# Substitutions in a nanobody designed against a Nitrincola ArsR/SmtB family transcription factor

The target was a metalloregulator ArsR/SmtB family transcription factor from Nitrincola, possibly a single domain of it. The site combined several helices, neighbouring strands and loops, including a loop near the C terminus. All structures and outcomes were computed rather than measured, with effects on binding inferred from scored models of the complex.

Target sequence: MDAVVFFKCLSDSTRLRIINLLQQRGELCVCELMTALQESQPKVSRHLAQLRNCGLLKDQRRGQWVYYRINPALPAWTADVLNASCQGESQQLASDQQNLLNQQSTDPCGQPDTL

Starting nanobody sequence: DVQLVESGGGLVQAGGSLRLSCAASGFTFSKSAMYWGRQAPGKGREWVSGIGIVKFFTAYASSVKGRFTISRDNAKNTLYLQMNNLKPEDTALYYCVKRRGWDDPDGPDPDNPWYWGQGTQVTVSS

In silico complex, binder last:
């Protein structure tokens, strides 16, 4: 992974929040990211596509939902950068994780608009 | 096999304290977010607390914030819940919980996305 490509892909507040959440949770679906970020599905999906296209994320379909994780093939130095990013953005990350805990279901992730 | 074994429950008077433990095996504990959930009699399961892969990132249900503290020891593959100032409404079966991930031995299950332990009973008398 080219370092310039890596940092360019993270040069957005929403994409940085998505990456920090995934660094802490391992994997999340779009509905969980919408809940944590308090953002619309089109906005979240657009940023996920950008992160996938730059090679930072992998996705997997499970039922009706797509789940995302940080690409496990990334070089080890990127993990150190992402850990530092989580600590540097700790207040925003704590807020986003609290939103997710308060609202996340114990059931499978459903479509947000079916509520 | 992913195994989550809770312990440390029991009967305690209101205002008392307990510390729950969860022994984890069958996955890379240090690479997993971990959770405590609970189920009161006749009620559904609810989230109590979560802890991130970087152990400083914690979250709590509003009903337990300030009273409960989640922690982890990656060297011992153990998750903890320190419960202080317990109330009768905290009476529940407490579960150690992990999300099913891509690398877990059982694989993904869209109908059951969480591993739940068997639970440890906490009973708070008034």
């Amino acid at each position: 992974m080219d370092a310039v490509v890596f940092f360019k892909c993270l040069s957005d507040s929403t994409r940085l929040r998505i990456i920090n959440l995934l660094q802490q949770r391992g994997e999340l679906c779009v509905c969980e990211l919408m809940t944590a970020l308090q953002e619309s599905q089109p906005k979240v999906s657009r940023h996920l596509a950008q992160l996938r296209n730059c090679g930072l994320l992998k996705d997997q379909r499970r039922g009706q939902w797509v789940y995302y994780r940080i690409n496990p093939a990334l070089p080890a130095w990127t993990a150190d950068v992402l850990n530092a990013s989580c600590q540097g953005e700790s207040q925003q990350l704590a807020s986003d994780q609290q939103n997710l805990l308060n609202q996340q279901s114990t059931d499978p992730c459903g479509q947000p608009d079916t509520l | 096999d992913v195994q989550l074994v809770e312990s440390g429950g029991g009967l305690v008077q209101a205002g008392g304290s307990l510390r729950l433990s969860c022994a984890a095996s069958g996955f890379t504990f240090s690479k997993s977010a971990m959770y405590w959930g609970r189920q009161a009699p006749g009620k559904g399961r609810e989230w109590v607390s979560g802890i991130g892969i970087v152990k400083f990132f914690t979250a709590y249900a509003s009903s337990v914030k300030g009273r409960f503290t989640i922690s982890r020891d990656n060297a011992k593959n153990t998750l903890y819940l320190q419960m202080n100032n317990l109330k009768p409404e905290d009476t529940a079966l407490y579960y150690c919980v992990k999300r099913r991930g891509w690398d877990d031995p059982d694989g993904p299950d869209p109908d059951n996305p969480w591993y739940w332990g068997q639970g440890t009973q906490v009973t708070v008398s008034s």

Numbering is sequential along each chain and follows no antibody scheme. Residues belong to the nanobody unless identified as the target's.

In the starting model, Ala33 and Tyr35 of CDR1 met target Arg25, while CDR2 gathered around target Gln24. In CDR3, Arg99 formed salt bridges with target Glu27 and Glu32, and Trp102 lay across the strands. Framework Trp47 rested against target Leu101, Gln104 and Thr106. Each trial modified the best design so far, termed the parent, and was compared with it.

(1) The CDR2 substitution p.Val54Gln replaced a valine that lay against target Gln24 and hydrogen-bonded to it through the nanobody backbone. The variant outperformed the parent in silico and was carried forward. Gln54 kept both interactions, added a side-chain hydrogen bond to target Gln24 and reached target Asn83, although Trp47 lost contact with target Gln104. A longer, polar side chain probably suited this amide-rich patch better than a short hydrophobic one.

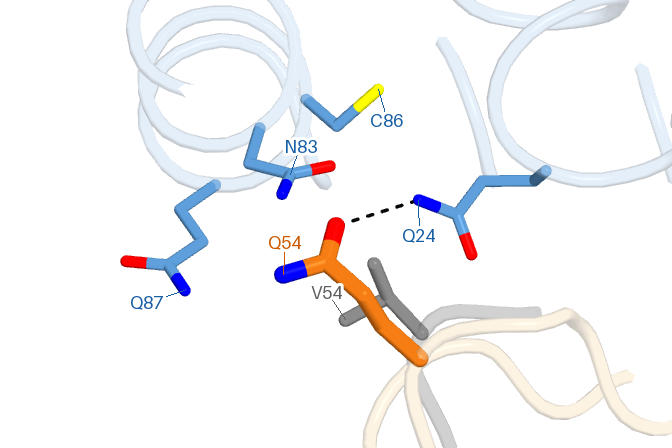
The p.Val54Gln site with target Gln24 and Asn83, showing the old side chain in gray, the new one in orange and target residues in blue. In every panel, a dashed line is a polar contact in that particular model; a bond that most other predictions lack is treated as absent in the text.

(2) Two CDR2 substitutions, p.Gly52Asn and p.Ala59Ile, were made together. Gly52 had grazed target Gln24, and Ala59 had rested on target Gln97 and Leu101. This design scored far below the parent. It could not be placed reliably on the target, leaving its contacts unknown. Either larger side chain may have crowded a closely fitting surface.

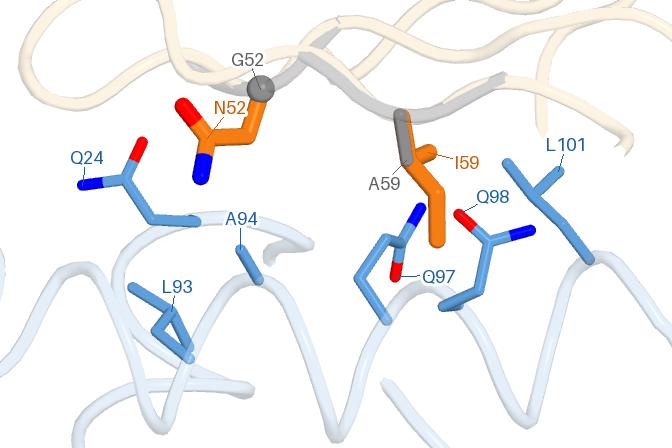
Substitutions p.Gly52Asn and p.Ala59Ile, overlaid on the parent's pose beside target Gln24, Gln97 and Leu101.

(3) This trial combined p.Phe56Ala in CDR2 with p.Gly107Ala in CDR3. Phe56 had touched target Cys86, Gln87 and Ser90, whereas Gly107 had no consistent partner. The variant was superior by the score, and both substitutions were retained. Neither alanine made steady contact, but neighbouring Phe57 took over the patch vacated by Phe56. Removing one ring may have let the other settle, although an effect of Ala107 on loop shape could not be excluded.

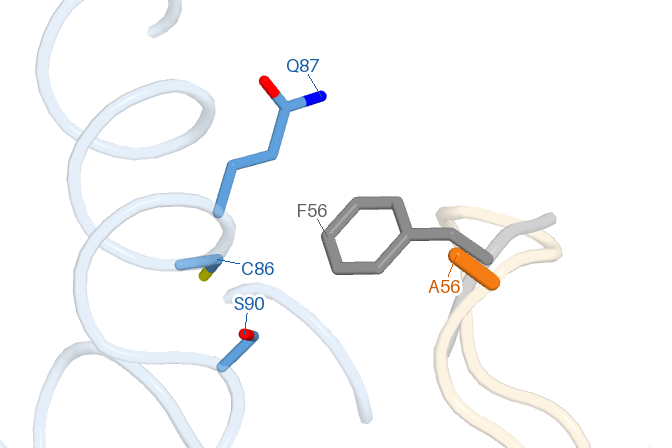
The p.Phe56Ala site with target Cys86, Gln87 and Ser90.

(4) In CDR3, p.Gly101Phe replaced a glycine in marginal contact with target Glu27. The design underperformed the parent in silico by a wide margin, and no dependable binding mode emerged. The loop may have lacked room for a ring, or required a backbone conformation that glycine adopts more readily.

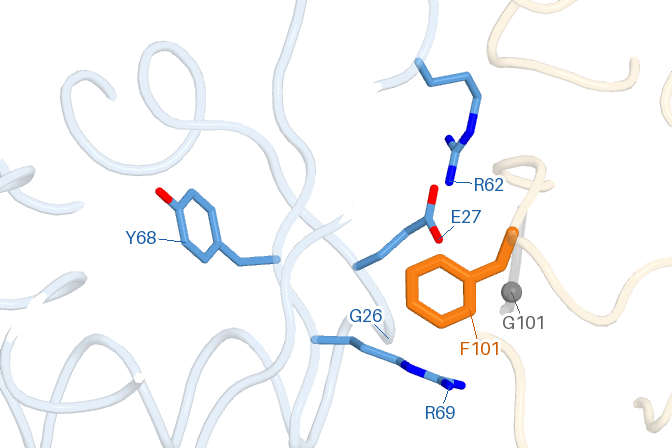
Substitution p.Gly101Phe, overlaid on the parent's pose near target Glu27, Arg62 and Arg69.

(5) The substitutions p.Ile51Leu and p.Gly52Asn altered adjacent CDR2 residues. Both had brushed target Arg25, and Gly52 had also skimmed target Gln24. The result was far inferior by the score, with the nanobody's placement uncertain. Asn52 was shared with trial 2 and was therefore the likelier cause, though it was never tested alone.

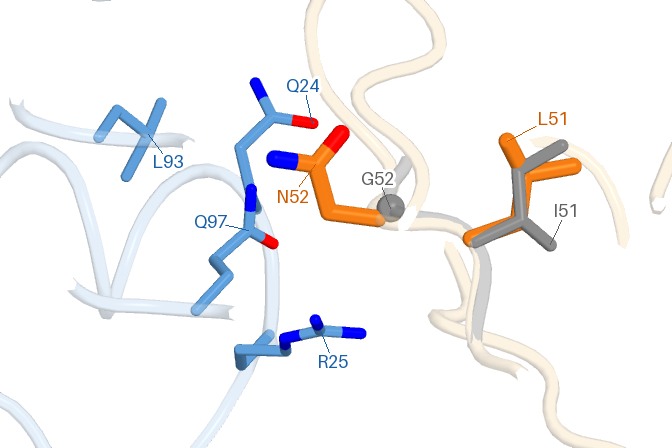
Substitutions p.Ile51Leu and p.Gly52Asn, overlaid on the parent's pose beside target Gln24 and Arg25.

(6) CDR3 received p.Arg100Tyr and p.Pro113Arg. Arg100 had lain against the similarly charged target Arg62, while Pro113 had lightly touched target Tyr67 and Asp107. The variant scored far below the parent and gave no trustworthy complex. Any relief of charge repulsion was apparently outweighed, perhaps because losing proline loosened the loop or because Arg100 had a useful role of its own.

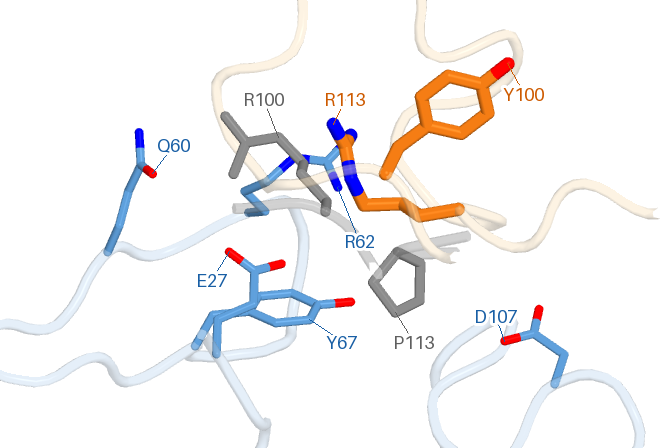
The p.Arg100Tyr and p.Pro113Arg sites with target Arg62, Tyr67 and Asp107.

(7) Here p.Tyr35Ala in CDR1 accompanied p.Ile51Arg in CDR2. Tyr35 had hydrogen-bonded to target Arg25 and lain against both it and target Leu101; Ile51 had only grazed that arginine. The pair greatly underperformed the parent in silico. No reliable arrangement was predicted. Removing a partner of target Arg25 and bringing a positive charge near it were both plausible causes.

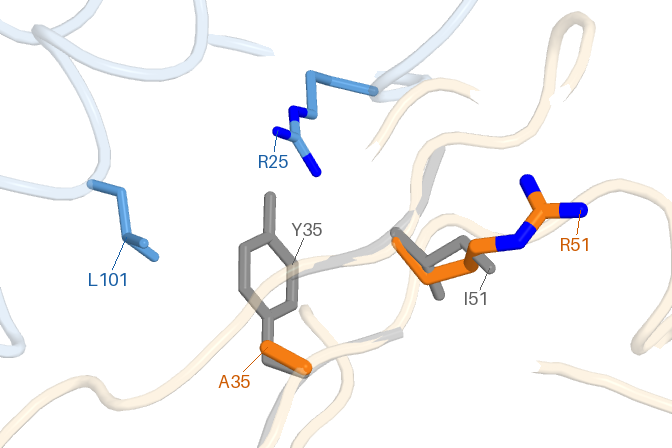
Substitutions p.Tyr35Ala and p.Ile51Arg, overlaid on the parent's pose with target Arg25 and Leu101.

(8) The next trial paired p.Gly50Ala in CDR2 with p.Asn112Asp in CDR3. Gly50 had been in faint contact with target Arg25 and Leu101, and Asn112 had no stable target contact. The design scored above the parent and replaced it. Ala50 kept the same faint contacts, Asp112 just reached target Pro108, and Ala59 lost contact with target Gln98. These small changes did not explain the gain.

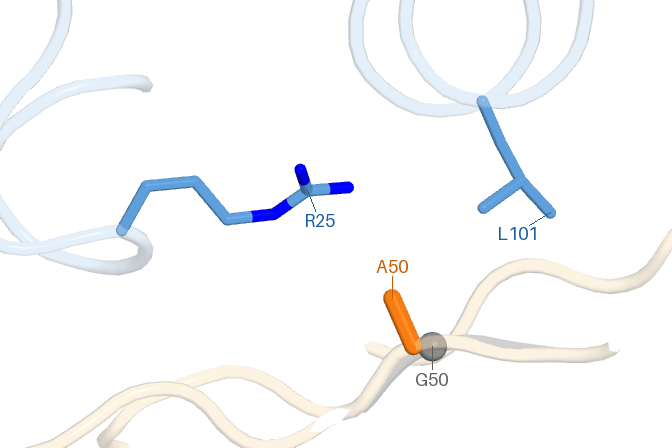
The p.Gly50Ala site with target Arg25 and Leu101.

(9) The substitutions p.Arg99Glu and p.Pro110Arg were introduced into CDR3. Arg99 had formed salt bridges with target Glu27 and Glu32, and Pro110 had rested on target Gly63. By the score, the variant was far inferior to the parent. Its contacts could not be assigned with confidence. An acid facing two target acids would be expected to repel them, although the proline replacement may also have contributed.

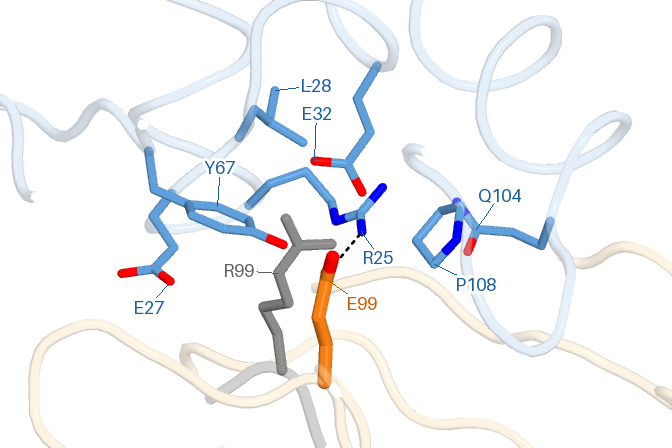
The p.Arg99Glu site with target Glu27, Leu28 and Glu32.

(10) This trial joined p.Gln54Asn in CDR2 to p.Trp114Tyr in CDR3. Gln54 had hydrogen-bonded to target Gln24 and touched target Asn83, while Trp114 had lain against target Gln104. The variant underperformed the parent in silico. Asn54 kept only the backbone hydrogen bond to target Gln24, suggesting that the shorter amide lacked reach. Tyr114 hydrogen-bonded to target Glu32 and met target Pro108. In the framework, Ser62 gained hydrogen bonds while Trp47 and Tyr60 lost theirs, and the decline could not be assigned to either substitution alone.

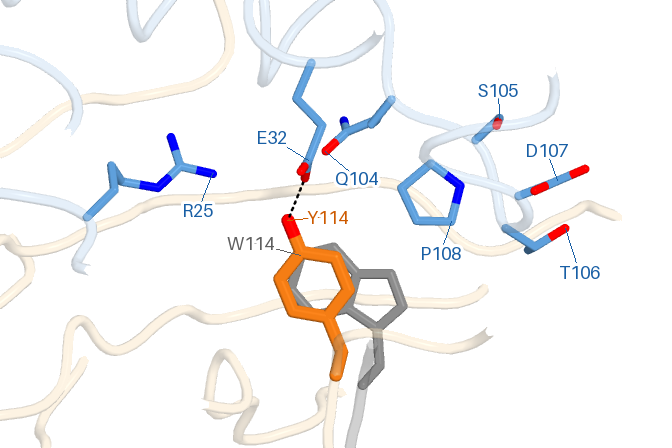
The p.Trp114Tyr site with target Glu32, Gln104 and Pro108.

(11) In CDR3, p.Asp103Arg reversed the charge of a residue that had formed a salt bridge with target Arg69. The design scored about level with the parent, which was kept. Arg103 made only a glancing contact with target Pro72. The bridge apparently contributed little, as can happen when an ion pair is exposed to water.

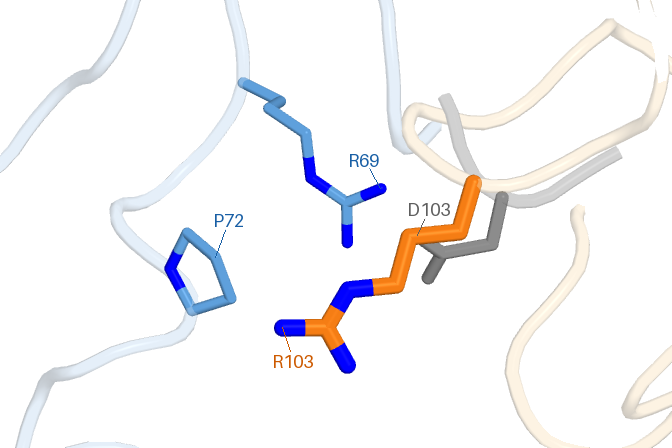
The p.Asp103Arg site with target Arg69 and Pro72.

(12) The single substitution p.Gly52Leu changed the CDR2 glycine that had skimmed target Gln24. It scored below the parent. Leu52 pressed against target Gln24, Arg25 and Gln97, but Phe57 lost contact with target Gln87, and Arg99 now lay near the positive charge of target Arg25. Added bulk probably disturbed the surrounding fit, consistent with both Asn52 variants.

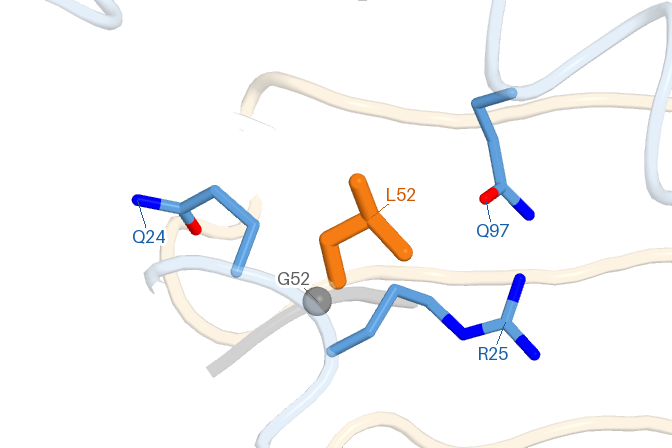
The p.Gly52Leu site with target Gln24, Arg25 and Gln97.

(13) The substitutions p.Phe57Tyr in CDR2 and p.Asp111Thr in CDR3 were tested together. Phe57 had contacted target Gln24, Cys86, Gln87, Ser90 and Leu93. Asp111 had touched target Gln64 and Trp65, hydrogen-bonding to the backbone of the former. The variant outperformed the parent in silico and became the new parent. Tyr57 preserved much of the ring packing and added a hydrogen bond to the backbone of target Gln87, whereas Thr111 made only slight contacts. Trp47 and Arg99 gained hydrogen bonds to the target backbone at Ser105 and Glu27, respectively. The tyrosine hydroxyl was a plausible contributor, but its effect was not isolated.

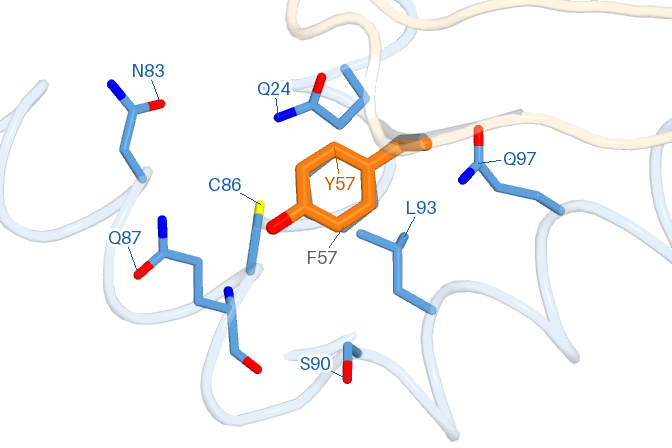
The p.Phe57Tyr site with target Gln24, Cys86, Gln87 and Leu93.

(14) Adjacent CDR3 arginines were changed by p.Arg99Tyr and p.Arg100Lys. Arg99 had engaged target Glu27 and Leu28 and formed a salt bridge with target Glu32; Arg100 had lain against target Arg62. The design scored far below the parent. The nanobody shifted on the target, leaving Tyr99 against target Tyr67 and Lys100 scarcely reaching target Arg62. Loss of the positive charge facing the acidic patch was a likely factor, as in trial 9.

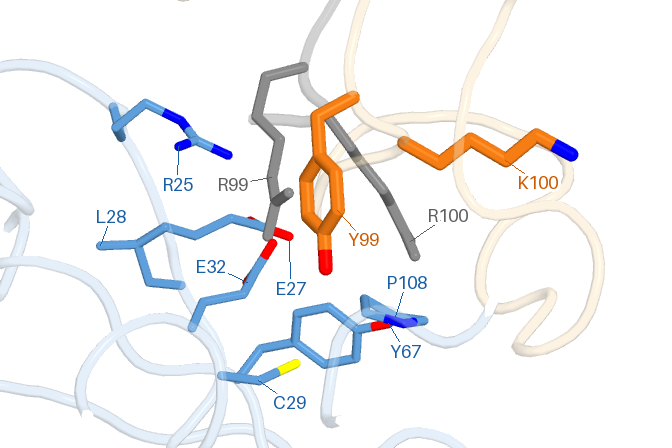
The p.Arg99Tyr and p.Arg100Lys sites with target Glu27, Glu32 and Tyr67.

(15) In this trial, p.Ile53Thr in CDR2 accompanied p.Arg100Lys in CDR3. Ile53 had held target Gln24 through packing and backbone hydrogen bonds, and Arg100 had contacted target Arg62. The combination was far inferior by the score. Thr53 kept those bonds and added one to the backbone of target Gln23, but lost the packing; Lys100 only brushed target Glu27 and Arg62. New hydrogen bonds may not have compensated for lost packing, although Lys100, shared with trial 14, could also have been responsible.

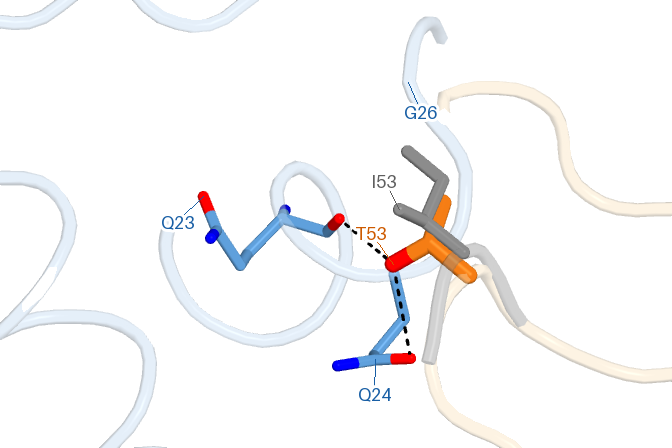
The p.Ile53Thr site with target Gln23, Gln24 and Gly26.

(16) The CDR1 substitution p.Tyr35His was combined with p.Thr111Lys in CDR3. Tyr35 had spanned target Arg25 and Leu101, while Thr111 had lightly touched target Arg62, Gly63, Tyr67 and Pro108. In silico, the variant heavily underperformed the parent, and its position on the target was unresolved. Histidine may have been too short to reproduce the tyrosine's hydrogen bond, or lysine may have been repelled by target Arg62.

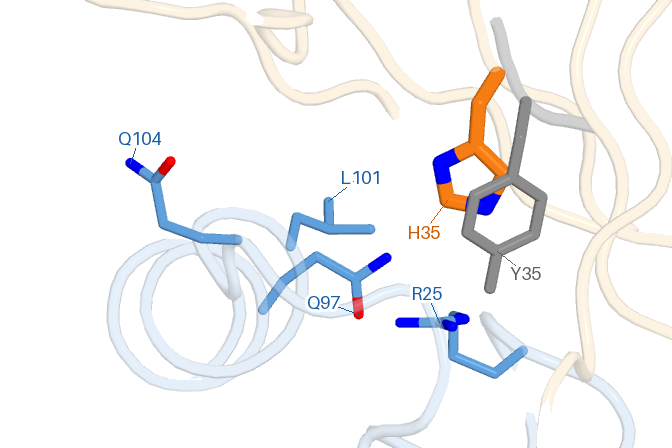
The p.Tyr35His site with target Arg25 and Leu101.

(17) The substitutions p.Tyr35Trp in CDR1 and p.Ala59Tyr in CDR2 enlarged two residues that had contacted target Leu101. Tyr35 had also hydrogen-bonded to target Arg25, and Ala59 had touched target Gln97. This design scored far below the parent. Trp35 remained against target Arg25 without the hydrogen bond, while Tyr59 met target Ala94 and Gln97. Neither retained the packing against target Leu101, and Trp47 and Arg99 each lost a hydrogen bond to the target backbone. The larger rings may have prevented a close fit.

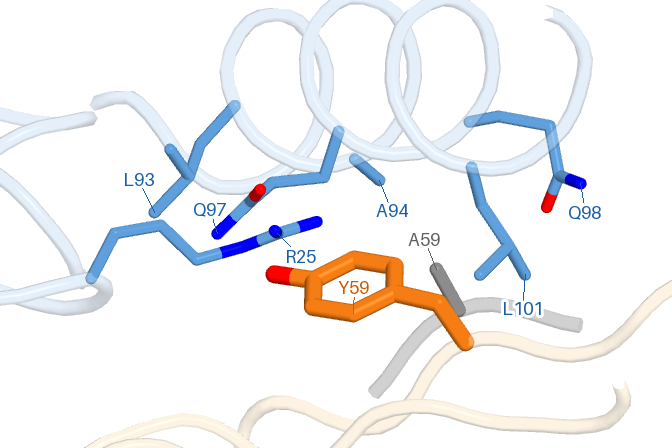
The p.Ala59Tyr site with target Ala94, Gln97 and Leu101.

(18) This trial paired p.Tyr57Leu in CDR2 with p.Arg99Asn in CDR3. Tyr57 had lain against target Gln24, Cys86 and Leu93 and hydrogen-bonded to the backbone of target Gln87. Arg99 had engaged target Glu27, Leu28 and Glu32. The variant was far inferior by the score and yielded no convincing placement. Leucine lacks the ring and hydroxyl, and asparagine lacks the charge and reach, so either loss could have accounted for the result.

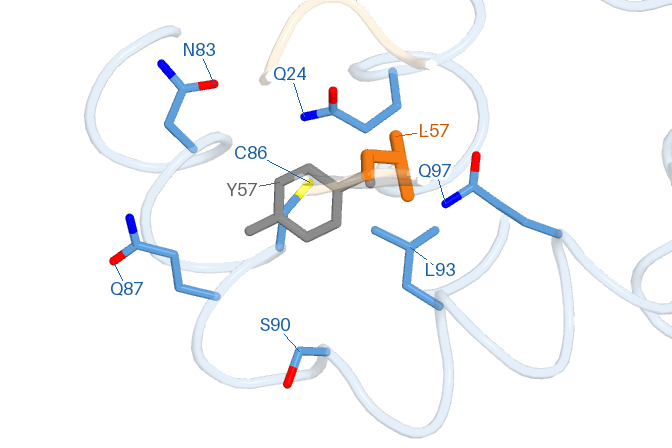
Substitution p.Tyr57Leu, overlaid on the parent's pose with target Gln24, Cys86, Gln87 and Leu93.

The best design overall came from trial 13 and carried p.Gly50Ala, p.Val54Gln, p.Phe56Ala, p.Phe57Tyr, p.Gly107Ala, p.Asp111Thr and p.Asn112Asp. It scored far above the starting nanobody, and its interface was predicted with confidence.

Final nanobody sequence: DVQLVESGGGLVQAGGSLRLSCAASGFTFSKSAMYWGRQAPGKGREWVSAIGIQKAYTAYASSVKGRFTISRDNAKNTLYLQMNNLKPEDTALYYCVKRRGWDDPDAPDPTDPWYWGQGTQVTVSS

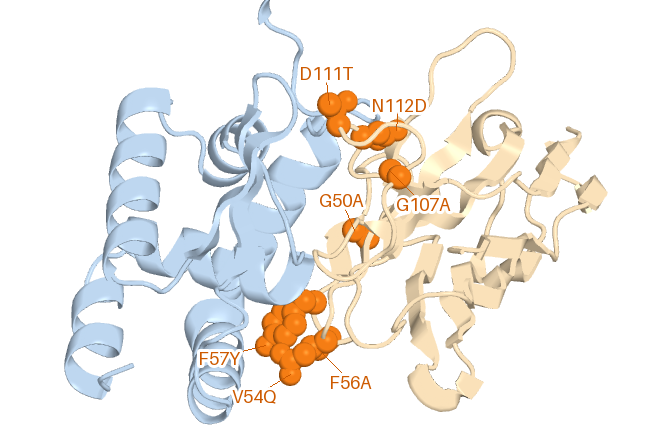
The whole final complex, with the target in pale blue, the nanobody in pale orange and side chains differing from the start as orange spheres.

Taken together, the predictions favored a CDR2 fitted closely around target Gln24, with isoleucine at 53, a long amide at 54 and an aromatic ring at 57, where tyrosine also reached the target backbone. They favored Tyr35 against target Arg25 and Leu101, and a long, positive Arg99 facing target Glu27 and Glu32. Of these preferences, only glutamine over valine at 54 was isolated; the others rested on paired substitutions. Trp47, Trp102 and Trp116 supplied further modelled packing but were never varied.

The predictions disfavored bulk at Gly52 and Gly101. Designs that enlarged Ala59 or replaced Tyr35, Ile51, Arg99 or Arg100 also scored far lower, although each carried a second substitution. The salt bridge from Asp103, by contrast, appeared dispensable. Added contacts alone did not ensure better predicted binding, and the favored designs kept small residues where the surfaces approached closely while preserving the interactions with target Gln24, Arg25 and the acidic pair.